Interviewer: This antibody Fv covers two helices and an adjoining acidic loop on a bacterial DUF520 family protein.

The target is: MQGLDQSMAKQIAADIRANAPKAKPQIQGDLVRVTSASKDELQKVISLLRESDYDTPLQFVNYR

The starting antibody is: VH: EVQLVQSGAEVKKPGASVKVSCKASGFNSTISRFHWVRQRPGQGLEWIGWIQPYSGRTMFDPKFQGKARITVDASISTAYLELSRLRSDDTAVYYCSRDNLLYWGQGTLVTVSS VL: AVVMTQTPLSLPVTLGQPASISCKSSQSLVDSNGINALNWFQQRPGQSPKRLIYLGSNRDSGVPDRFSGSGSGTDFTLKISRVEAEDLGVYYCWQDINKRTTFGQGTKLEIK

Computed backbone of the complex, before any changes:
Amino acid sequence: MQGLDQSMAKQIAADIRANAPKAKPQIQGDLVRVTSASKDELQKVISLLRESDYDTPLQFVNYR
Amino acid sequence: EVQLVQSGAEVKKPGASVKVSCKASGFNSTISRFHWVRQRPGQGLEWIGWIQPYSGRTMFDPKFQGKARITVDASISTAYLELSRLRSDDTAVYYCSRDNLLYWGQGTLVTVSS
Amino acid sequence: AVVMTQTPLSLPVTLGQPASISCKSSQSLVDSNGINALNWFQQRPGQSPKRLIYLGSNRDSGVPDRFSGSGSGTDFTLKISRVEAEDLGVYYCWQDINKRTTFGQGTKLEIK
């Protein structure tokens, strides 16, 4: 299954901002890119996003 | 404060239906699923299914397909589990859970007695 | 269906000693992103389940560091480095690799 869901991407970004305040979500076309200096926070975001029906690629970037 | 508050205990006859509610408060997520899990007396956990409150999609364990229905009323942040054609072995505590099973409700005892 | 098998089903322990619980799945729990879709729960008597470890090895907030999760693929382990009285209860592994969930049978941790 393939597809772009901009509405879902915006919702994912909003949820990340609300629940992982040190993470920075960015919508880049059909990709949601999430950056954080905290590996623990990125793992929490990944756990939360597994609850998503969103099947467009997610990118997780940890700045060390 | 994050809370999941479930409706009260139910006593039913075999063949009846039951509808259990789970009200969410304090959650900052609109994409987190509501899960339903049961625990029969003296037994382990059994996953029933989930609903995605944003999309309305559901998924069920095959054991509960056709027996369980899960719905959500987003306006009051409440999910529902409905079980039909109850049998005595449906007696269990029914839990709701959110955020990849991180948060749990207090459980609802459903007793089905003949 | 993905079958989760826990061993042992009953684990008598002495307080202050380590405990180790095994969870094996009938298929790999590594998703397309390389993430292990395996979690561990604790259920104390009379209480709702409590998540301890998520995605294989990540400890939830407020979980003591004596709890650790390890493993990958089909073989996972929960370890308690020093068992305390508050650790008594039943421990479950749980998987969600394909958005469907199955639980292990549970391991009852009890004092010798």
């Amino acid at each position: 299954m393939q597809g772009l869901d901009q509405s879902m991407a915006k919702q994912i970004a909003a949820d990340i901002r609300a629940n992982a305040p040190k993470a920075k979500p960015q919508i880049q076309g059909d990709l949601v890119r999430v950056t954080s200096a905290s590996k623990d926070e990125l793992q929490k975001v990944i756990s939360l996003l597994r609850e998503s029906d969103y099947d467009t690629p997610l990118q997780f970037v940890n700045y060390r | 404060e994050v809370q999941l508050v479930q409706s009260g205990a139910e006593v039913k006859k075999p063949g009846a239906s039951v509808k259990v509610s789970c009200k969410a408060s304090g959650f900052n997520s609109t994409i987190s699923r509501f899960h339903w899990v049961r625990q029969r007396p003296g037994q382990g956990l059994e996953w029933i299914g989930w609903i995605q409150p944003y999309s309305g999609r559901t998924m069920f364990d095959p054991k509960f397909q056709g027996k369980a229905r899960i719905t959500v009323d987003a306006s009051i942040s409440t999910a529902y589990l409905e079980l039909s054609r109850l049998r005595s072995d449906d007696t269990a505590v029914y839990y709701c859970s959110r955020d990849n099973l991180l948060y749990w409700g207090q459980g609802t005892l459903v007793t089905v007695s003949s | 269906a993905v079958v989760m098998t826990q061993t042992p089903l009953s684990l008598p322990v002495t307080l202050g000693q380590p405990a180790s619980i095994s969870c094996k799945s009938s298929q790999s729990l590594v998703d397309s992103n390389g993430i292990n879709a395996l979690n561990w729960f604790q259920q104390r008597p009379g209480q709702s389940p409590k998540r301890l470890i998520y995605l294989g090895s990540n400890r939830d907030s407020g979980v003591p560091d004596r709890f650790s999760g390890s493993g990958s693929g089909t073989d996972f382990t929960l370890k308690i480095s020093r068992v305390e009285a508050e650790d008594l209860g039943v421990y479950y592994c749980w998987q969600d690799i394909n958005k469907r969930t199955t639980f292990g049978q549970g391991t009852k941790l009890e004092i010798k």

How should we read the results?

Designer: Structures and effects alike come from a prediction model's assessment of the interface, not from measurement. Numbering is sequential along each chain, and residues without a heavy-chain or light-chain label are the target's.

Interviewer: What happens with heavy-chain Q52H and S55Y plus light-chain K99L? The first two original residues contact D53, which the lysine only grazes.

Designer: The mutant is a poorer predicted binder than the start. No reliable pose emerges to explain why.

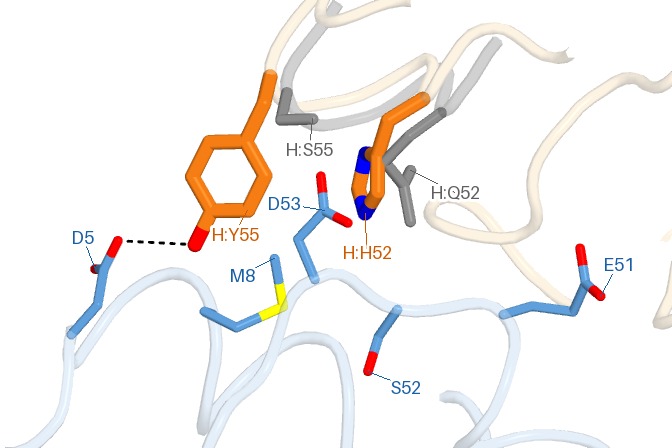
Heavy-chain Q52H and S55Y near E51 and D53, with old side chains gray, new ones orange and target residues blue. Dashes in these pictures mark polar contacts in a single prediction; the text counts only contacts that most of the models share.

Interviewer: And heavy-chain D99T with light-chain L55K? The aspartate brushes L48 and E51, while the leucine rests against I46, S47 and R50.

Designer: That pair is predicted to diminish binding. Its pose is uncertain, though lysine may be unwelcome beside the positive R50.

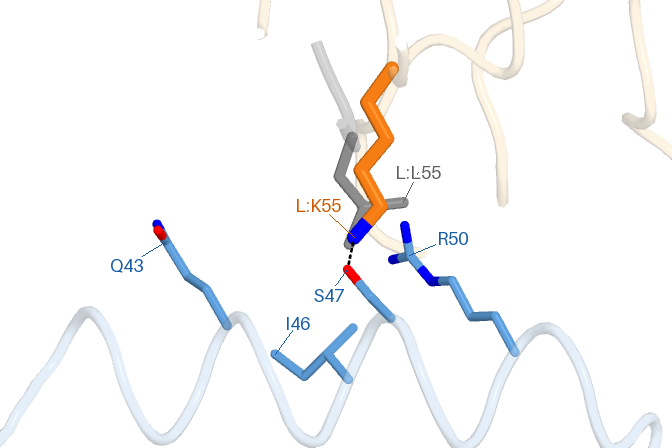
Light-chain L55K with I46, S47 and R50.

Interviewer: Consider heavy-chain N28K and R57K with light-chain N33Y. The originals respectively contact A18 and N19, form a salt bridge with D53, and touch nothing consistently.

Designer: Predicted binding is about the same, so the start stays. The tyrosine reaches L58 and F60, perhaps offsetting the lost salt bridge.

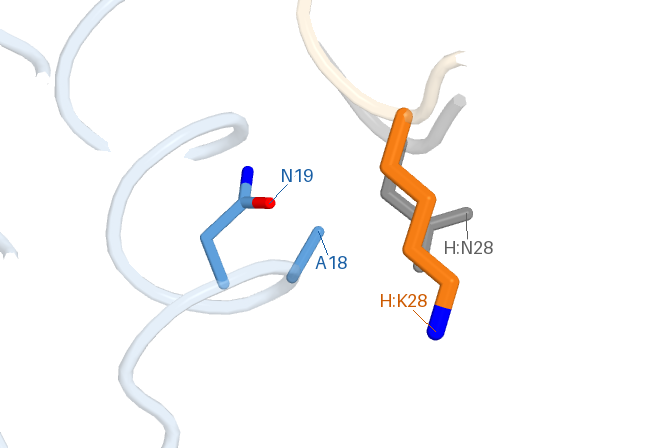
Heavy-chain N28K beside A18 and N19.

Interviewer: What about heavy-chain S29T and Q52N with light-chain I35V? Serine hydrogen-bonds to D15, glutamine touches D53, and isoleucine touches I46.

Designer: Together they are predicted to boost binding, giving the best design so far. Threonine trades D15 for L48, valine keeps I46, and asparagine adds a hydrogen bond to D53. Its shorter side chain may position the amide better against the loop.

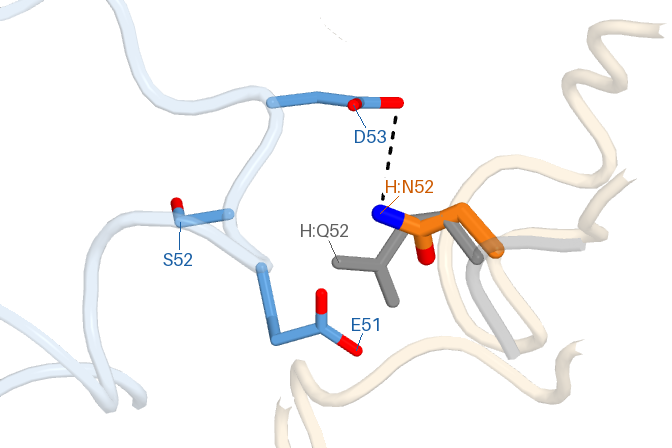
Heavy-chain Q52N with E51, S52 and D53.

Interviewer: On that background, how do heavy-chain I31L and light-chain D31L fare? The isoleucine meets I12, D15 and S52, and the aspartate pairs with R50.

Designer: They leave predicted binding essentially unchanged and are dropped. The heavy-chain leucine keeps the backbone bond to D15. The light-chain leucine lies against R50, where packing may compensate for the missing salt bridge.

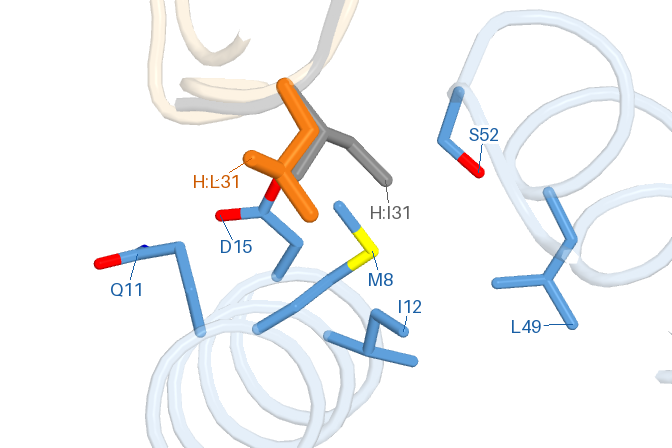
Heavy-chain I31L among Q11, I12, D15 and S52.

Interviewer: Take heavy-chain S32R and R33K with light-chain L55D. Serine skims E51, arginine forms salt bridges with E51 and D53, and leucine covers Q43, I46 and S47.

Designer: This is a poorer predicted binder. New salt bridges form to D15 and R50, but lysine reproduces neither of the old ones. Arginine's broad charged group probably spans the acidic loop better.

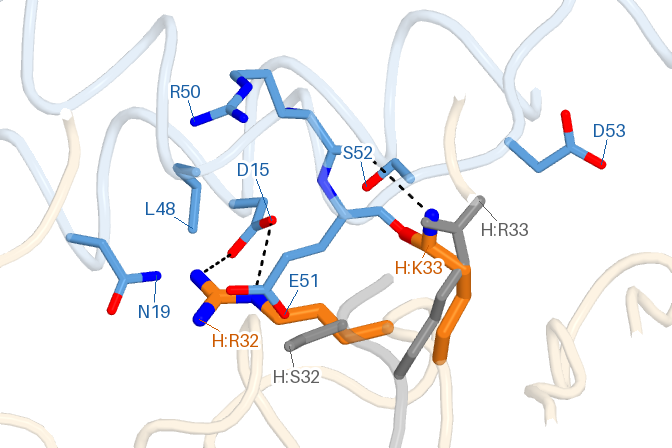
Heavy-chain R33K and S32R near D15, E51 and D53.

Interviewer: And heavy-chain S32K and Y54N with light-chain D31V? Besides that serine near E51, they replace a tyrosine on M8 and Q11 and a charged partner of R50.

Designer: They are predicted to diminish binding. Lysine reaches L48, but asparagine makes no lasting contact and valine hardly meets R50. Losing the ring's packing is a plausible cost.

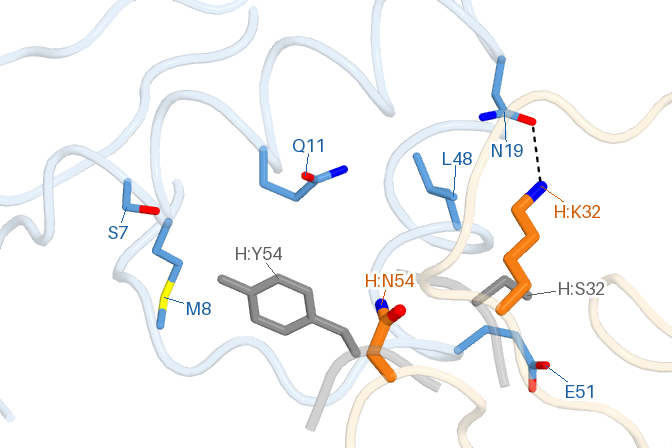
Heavy-chain S32K and Y54N with M8, Q11 and L48.

Interviewer: Suppose that tyrosine changes through heavy-chain Y54R, alongside light-chain V35L at the I46 contact.

Designer: A poorer predicted binder results. Leucine keeps I46, while arginine bonds with D15 and the target's own Y54 but leaves M8. Heavy-chain T30 loses its backbone bond to D15, suggesting that the new charge pair disturbs existing contacts.

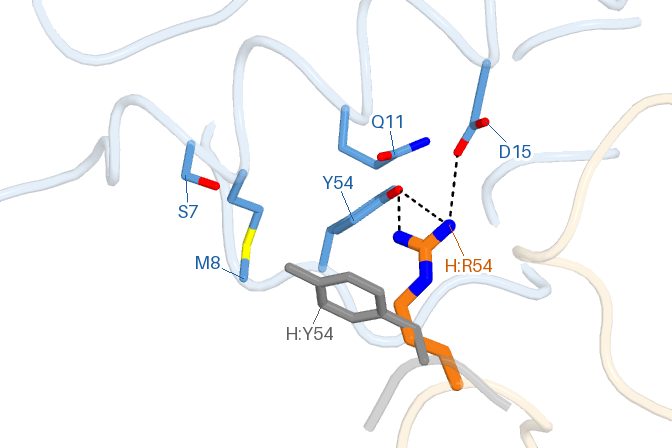
Heavy-chain Y54R near target M8, Q11, D15 and Y54.

Interviewer: What of light-chain N33Y, L55Y and K99W? The leucine sits on Q43, I46 and S47, while asparagine grazes F60 and lysine grazes S52.

Designer: These changes are predicted to diminish binding. Both tyrosines contact I46 and R50, but light-chain Y54 loses Q43 and K44. The added bulk may displace it.

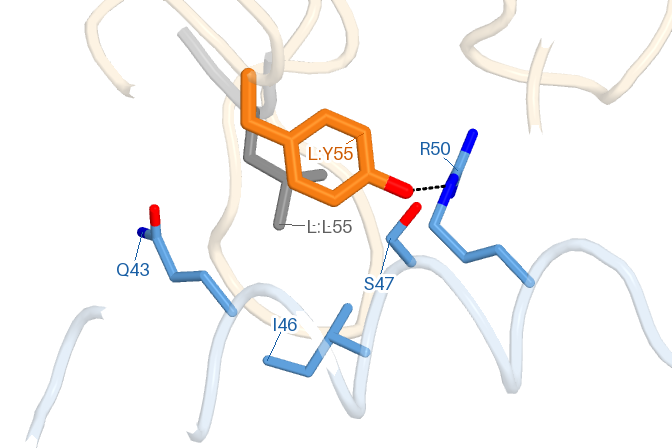
Light-chain L55Y with Q43, I46, S47 and R50.

Interviewer: How about heavy-chain S55G and N100F, replacing partners of D53, S47 and E51? They come with light-chain N33D near F60 and light-chain Y54R, replacing the ring on Q43, K44 and S47.

Designer: Predicted binding holds level, and none is kept. Glycine gives up the D53 bond, phenylalanine lies against R50 and E51, and arginine bonds to S47. Gains and losses may cancel.

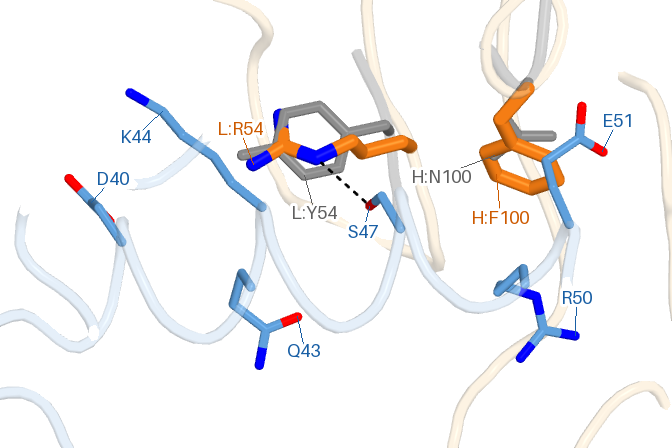
Heavy-chain N100F and light-chain Y54R near S47, R50 and E51.

Interviewer: And heavy-chain N28K with heavy-chain S55T? Asparagine contacts A18 and N19, and serine hydrogen-bonds to D53.

Designer: This better predicted binder becomes the best design so far. The bonds to N19 and D53 survive, and heavy-chain Y54 gains one to the S7 backbone, although heavy-chain R57 loses its salt bridge. Threonine may steady its loop while preserving the hydroxyl, but neither change is isolated.

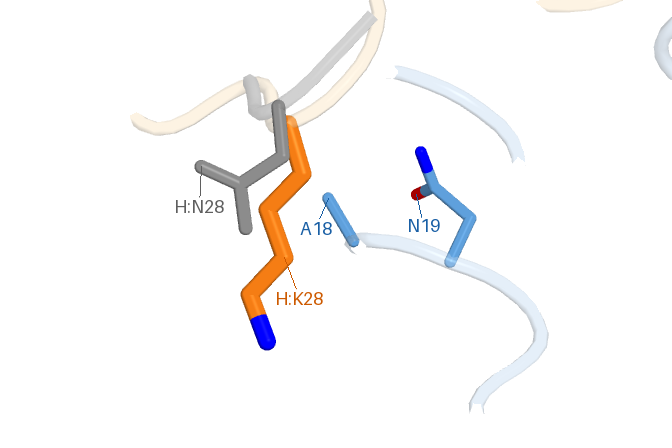
Heavy-chain N28K with A18 and N19.

Interviewer: From there, what do heavy-chain S32D and F34Y do? Serine now rests on E51, and phenylalanine has no stable contact.

Designer: They are predicted to diminish binding. Aspartate sits against E51, which loses its bonds to the backbones of heavy-chain R33 and N100. Charge repulsion in these surroundings could contribute, as could an indirect effect of tyrosine.

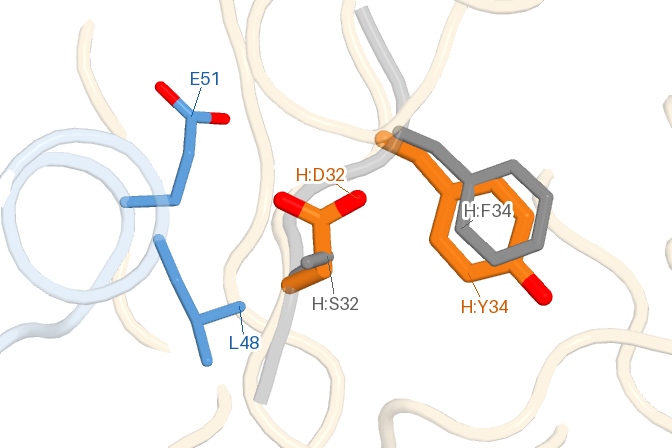
Heavy-chain S32D and F34Y with L48 and E51.

Interviewer: Consider heavy-chain T30P, R33Y and N52Q. Threonine bonds to Q11 and D15, arginine grips R50 through D53, and asparagine bonds to D53.

Designer: The combination is a poorer predicted binder. Proline, lacking a hydroxyl and a backbone NH, loses threonine's bonds. Tyrosine hydrogen-bonds to D53 without pairing charges, and glutamine merely touches it. The thinner polar network is probably responsible.

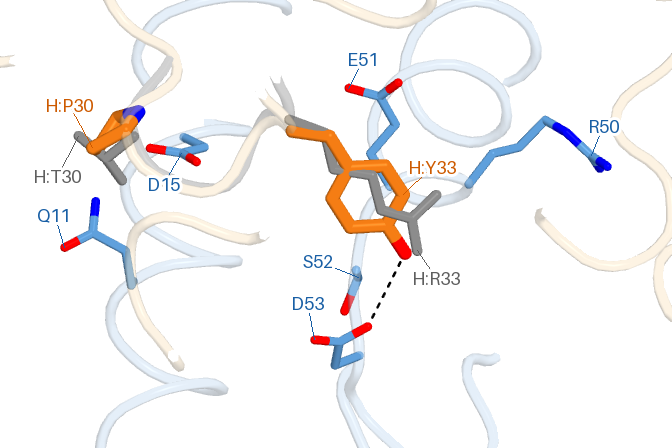
Heavy-chain R33Y and T30P near Q11, D15, E51 and D53.

Interviewer: What if the same threonine and arginine undergo heavy-chain T30R and R33I, with light-chain N58R replacing a hydrogen-bond partner of Q43?

Designer: That is predicted to diminish binding. The light-chain arginine gains a salt bridge to D40, but isoleucine only leans on E51. A nonpolar side chain seems ill-suited to replace the bonds to that loop.

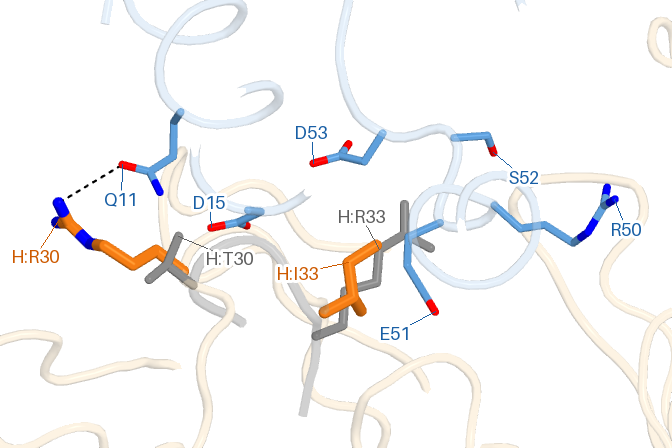
Heavy-chain R33I and T30R with Q11, D15, E51 and D53.

Interviewer: And heavy-chain T30H, at that Q11 and D15 contact, with light-chain N33I and R100L? Asparagine touches F60, while arginine has no consistent partner.

Designer: These are predicted to boost binding and are carried forward. Histidine preserves threonine's hydrogen bonds, isoleucine contacts both I46 and F60, and leucine stays off the target. Better coverage of that hydrophobic patch may explain the gain.

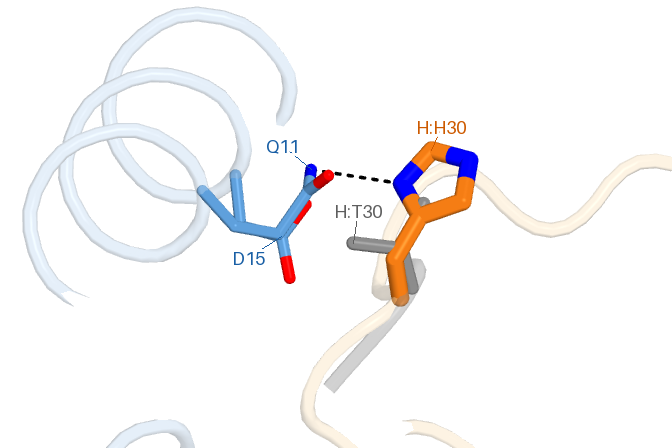
Heavy-chain T30H beside Q11 and D15.

Interviewer: Take heavy-chain I31F, where isoleucine nestles among Q11, I12, D15, L48 and S52. It comes with light-chain Y54S and L55Y, on the helix from Q43 to S47, and light-chain I97S near R50.

Designer: It is a far poorer predicted binder, with no dependable pose. Phenylalanine might overfill its site while serine strips away packing, but there are no contacts to confirm that.

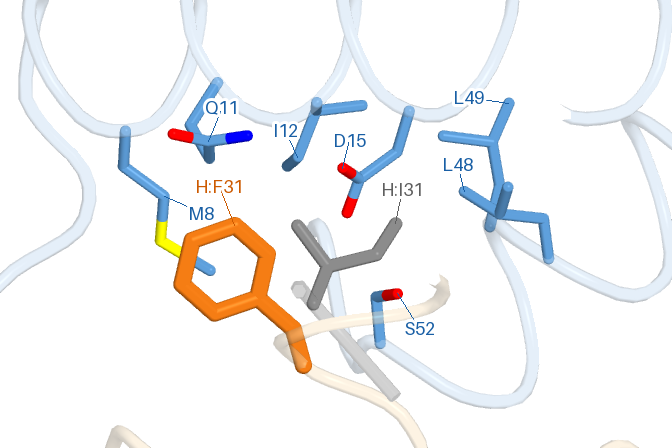
Heavy-chain I31F among I12, D15, L48 and S52.

Interviewer: What about heavy-chain S32D, P53Q, G56R and D99I? Serine now hydrogen-bonds to E51, aspartate brushes it, and the other two lack regular contacts.

Designer: The set is predicted to boost binding and is kept. The new aspartate touches L48, isoleucine's backbone bonds to E51, and glutamine and arginine make no steady contact. Heavy-chain D32 still sits near the negative E51, so removing the charge of heavy-chain D99 may make it tolerable here.

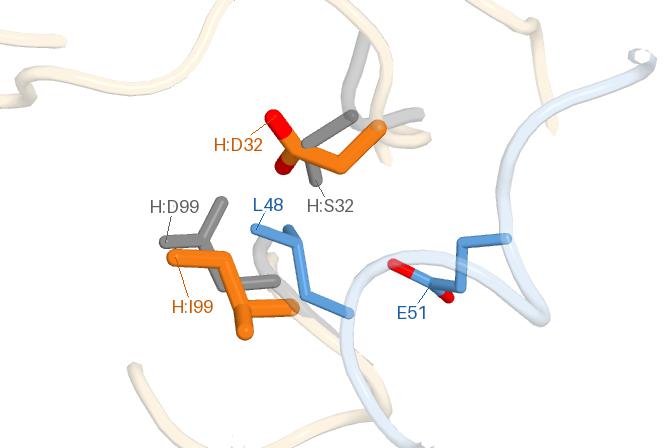
Heavy-chain S32D and D99I with L48 and E51.

Interviewer: Which design comes out best overall?

Designer: That one, a far better predicted binder than the start, with a confidently modelled interface. It carries heavy-chain N28K, S29T, T30H, S32D, Q52N, P53Q, S55T, G56R and D99I, plus light-chain N33I, I35V and R100L.

Its sequence is: VH: EVQLVQSGAEVKKPGASVKVSCKASGFKTHIDRFHWVRQRPGQGLEWIGWINQYTRRTMFDPKFQGKARITVDASISTAYLELSRLRSDDTAVYYCSRINLLYWGQGTLVTVSS VL: AVVMTQTPLSLPVTLGQPASISCKSSQSLVDSIGVNALNWFQQRPGQSPKRLIYLGSNRDSGVPDRFSGSGSGTDFTLKISRVEAEDLGVYYCWQDINKLTTFGQGTKLEIK

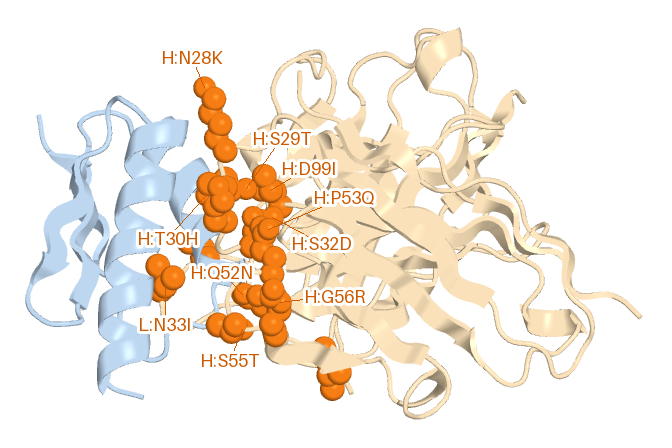
The final complex, with the target pale blue, the binder pale orange and side chains that differ from the start as orange spheres.

Interviewer: So what does this target want from a binder?

Designer: The changes come in groups, so individual preferences are inferences. Around E51 and D53, the predictions favor heavy-chain R33 supported by compact hydrogen-bonding residues, heavy-chain H35, N52 and T55. Along M8 to D15, they favor a hydrogen-bonding side chain like heavy-chain H30, an aliphatic one like heavy-chain I31, and the ring of heavy-chain Y54.

Around I46, they favor modest hydrophobic residues, light-chain I33, V35 and L55, with light-chain Y54 alongside and light-chain D31 and D96 pairing with R50. They argue against replacing heavy-chain R33, heavy-chain Y54 or light-chain L55, against crowding acidic residues around E51, and against adding salt bridges at the expense of established packing and hydrogen bonds.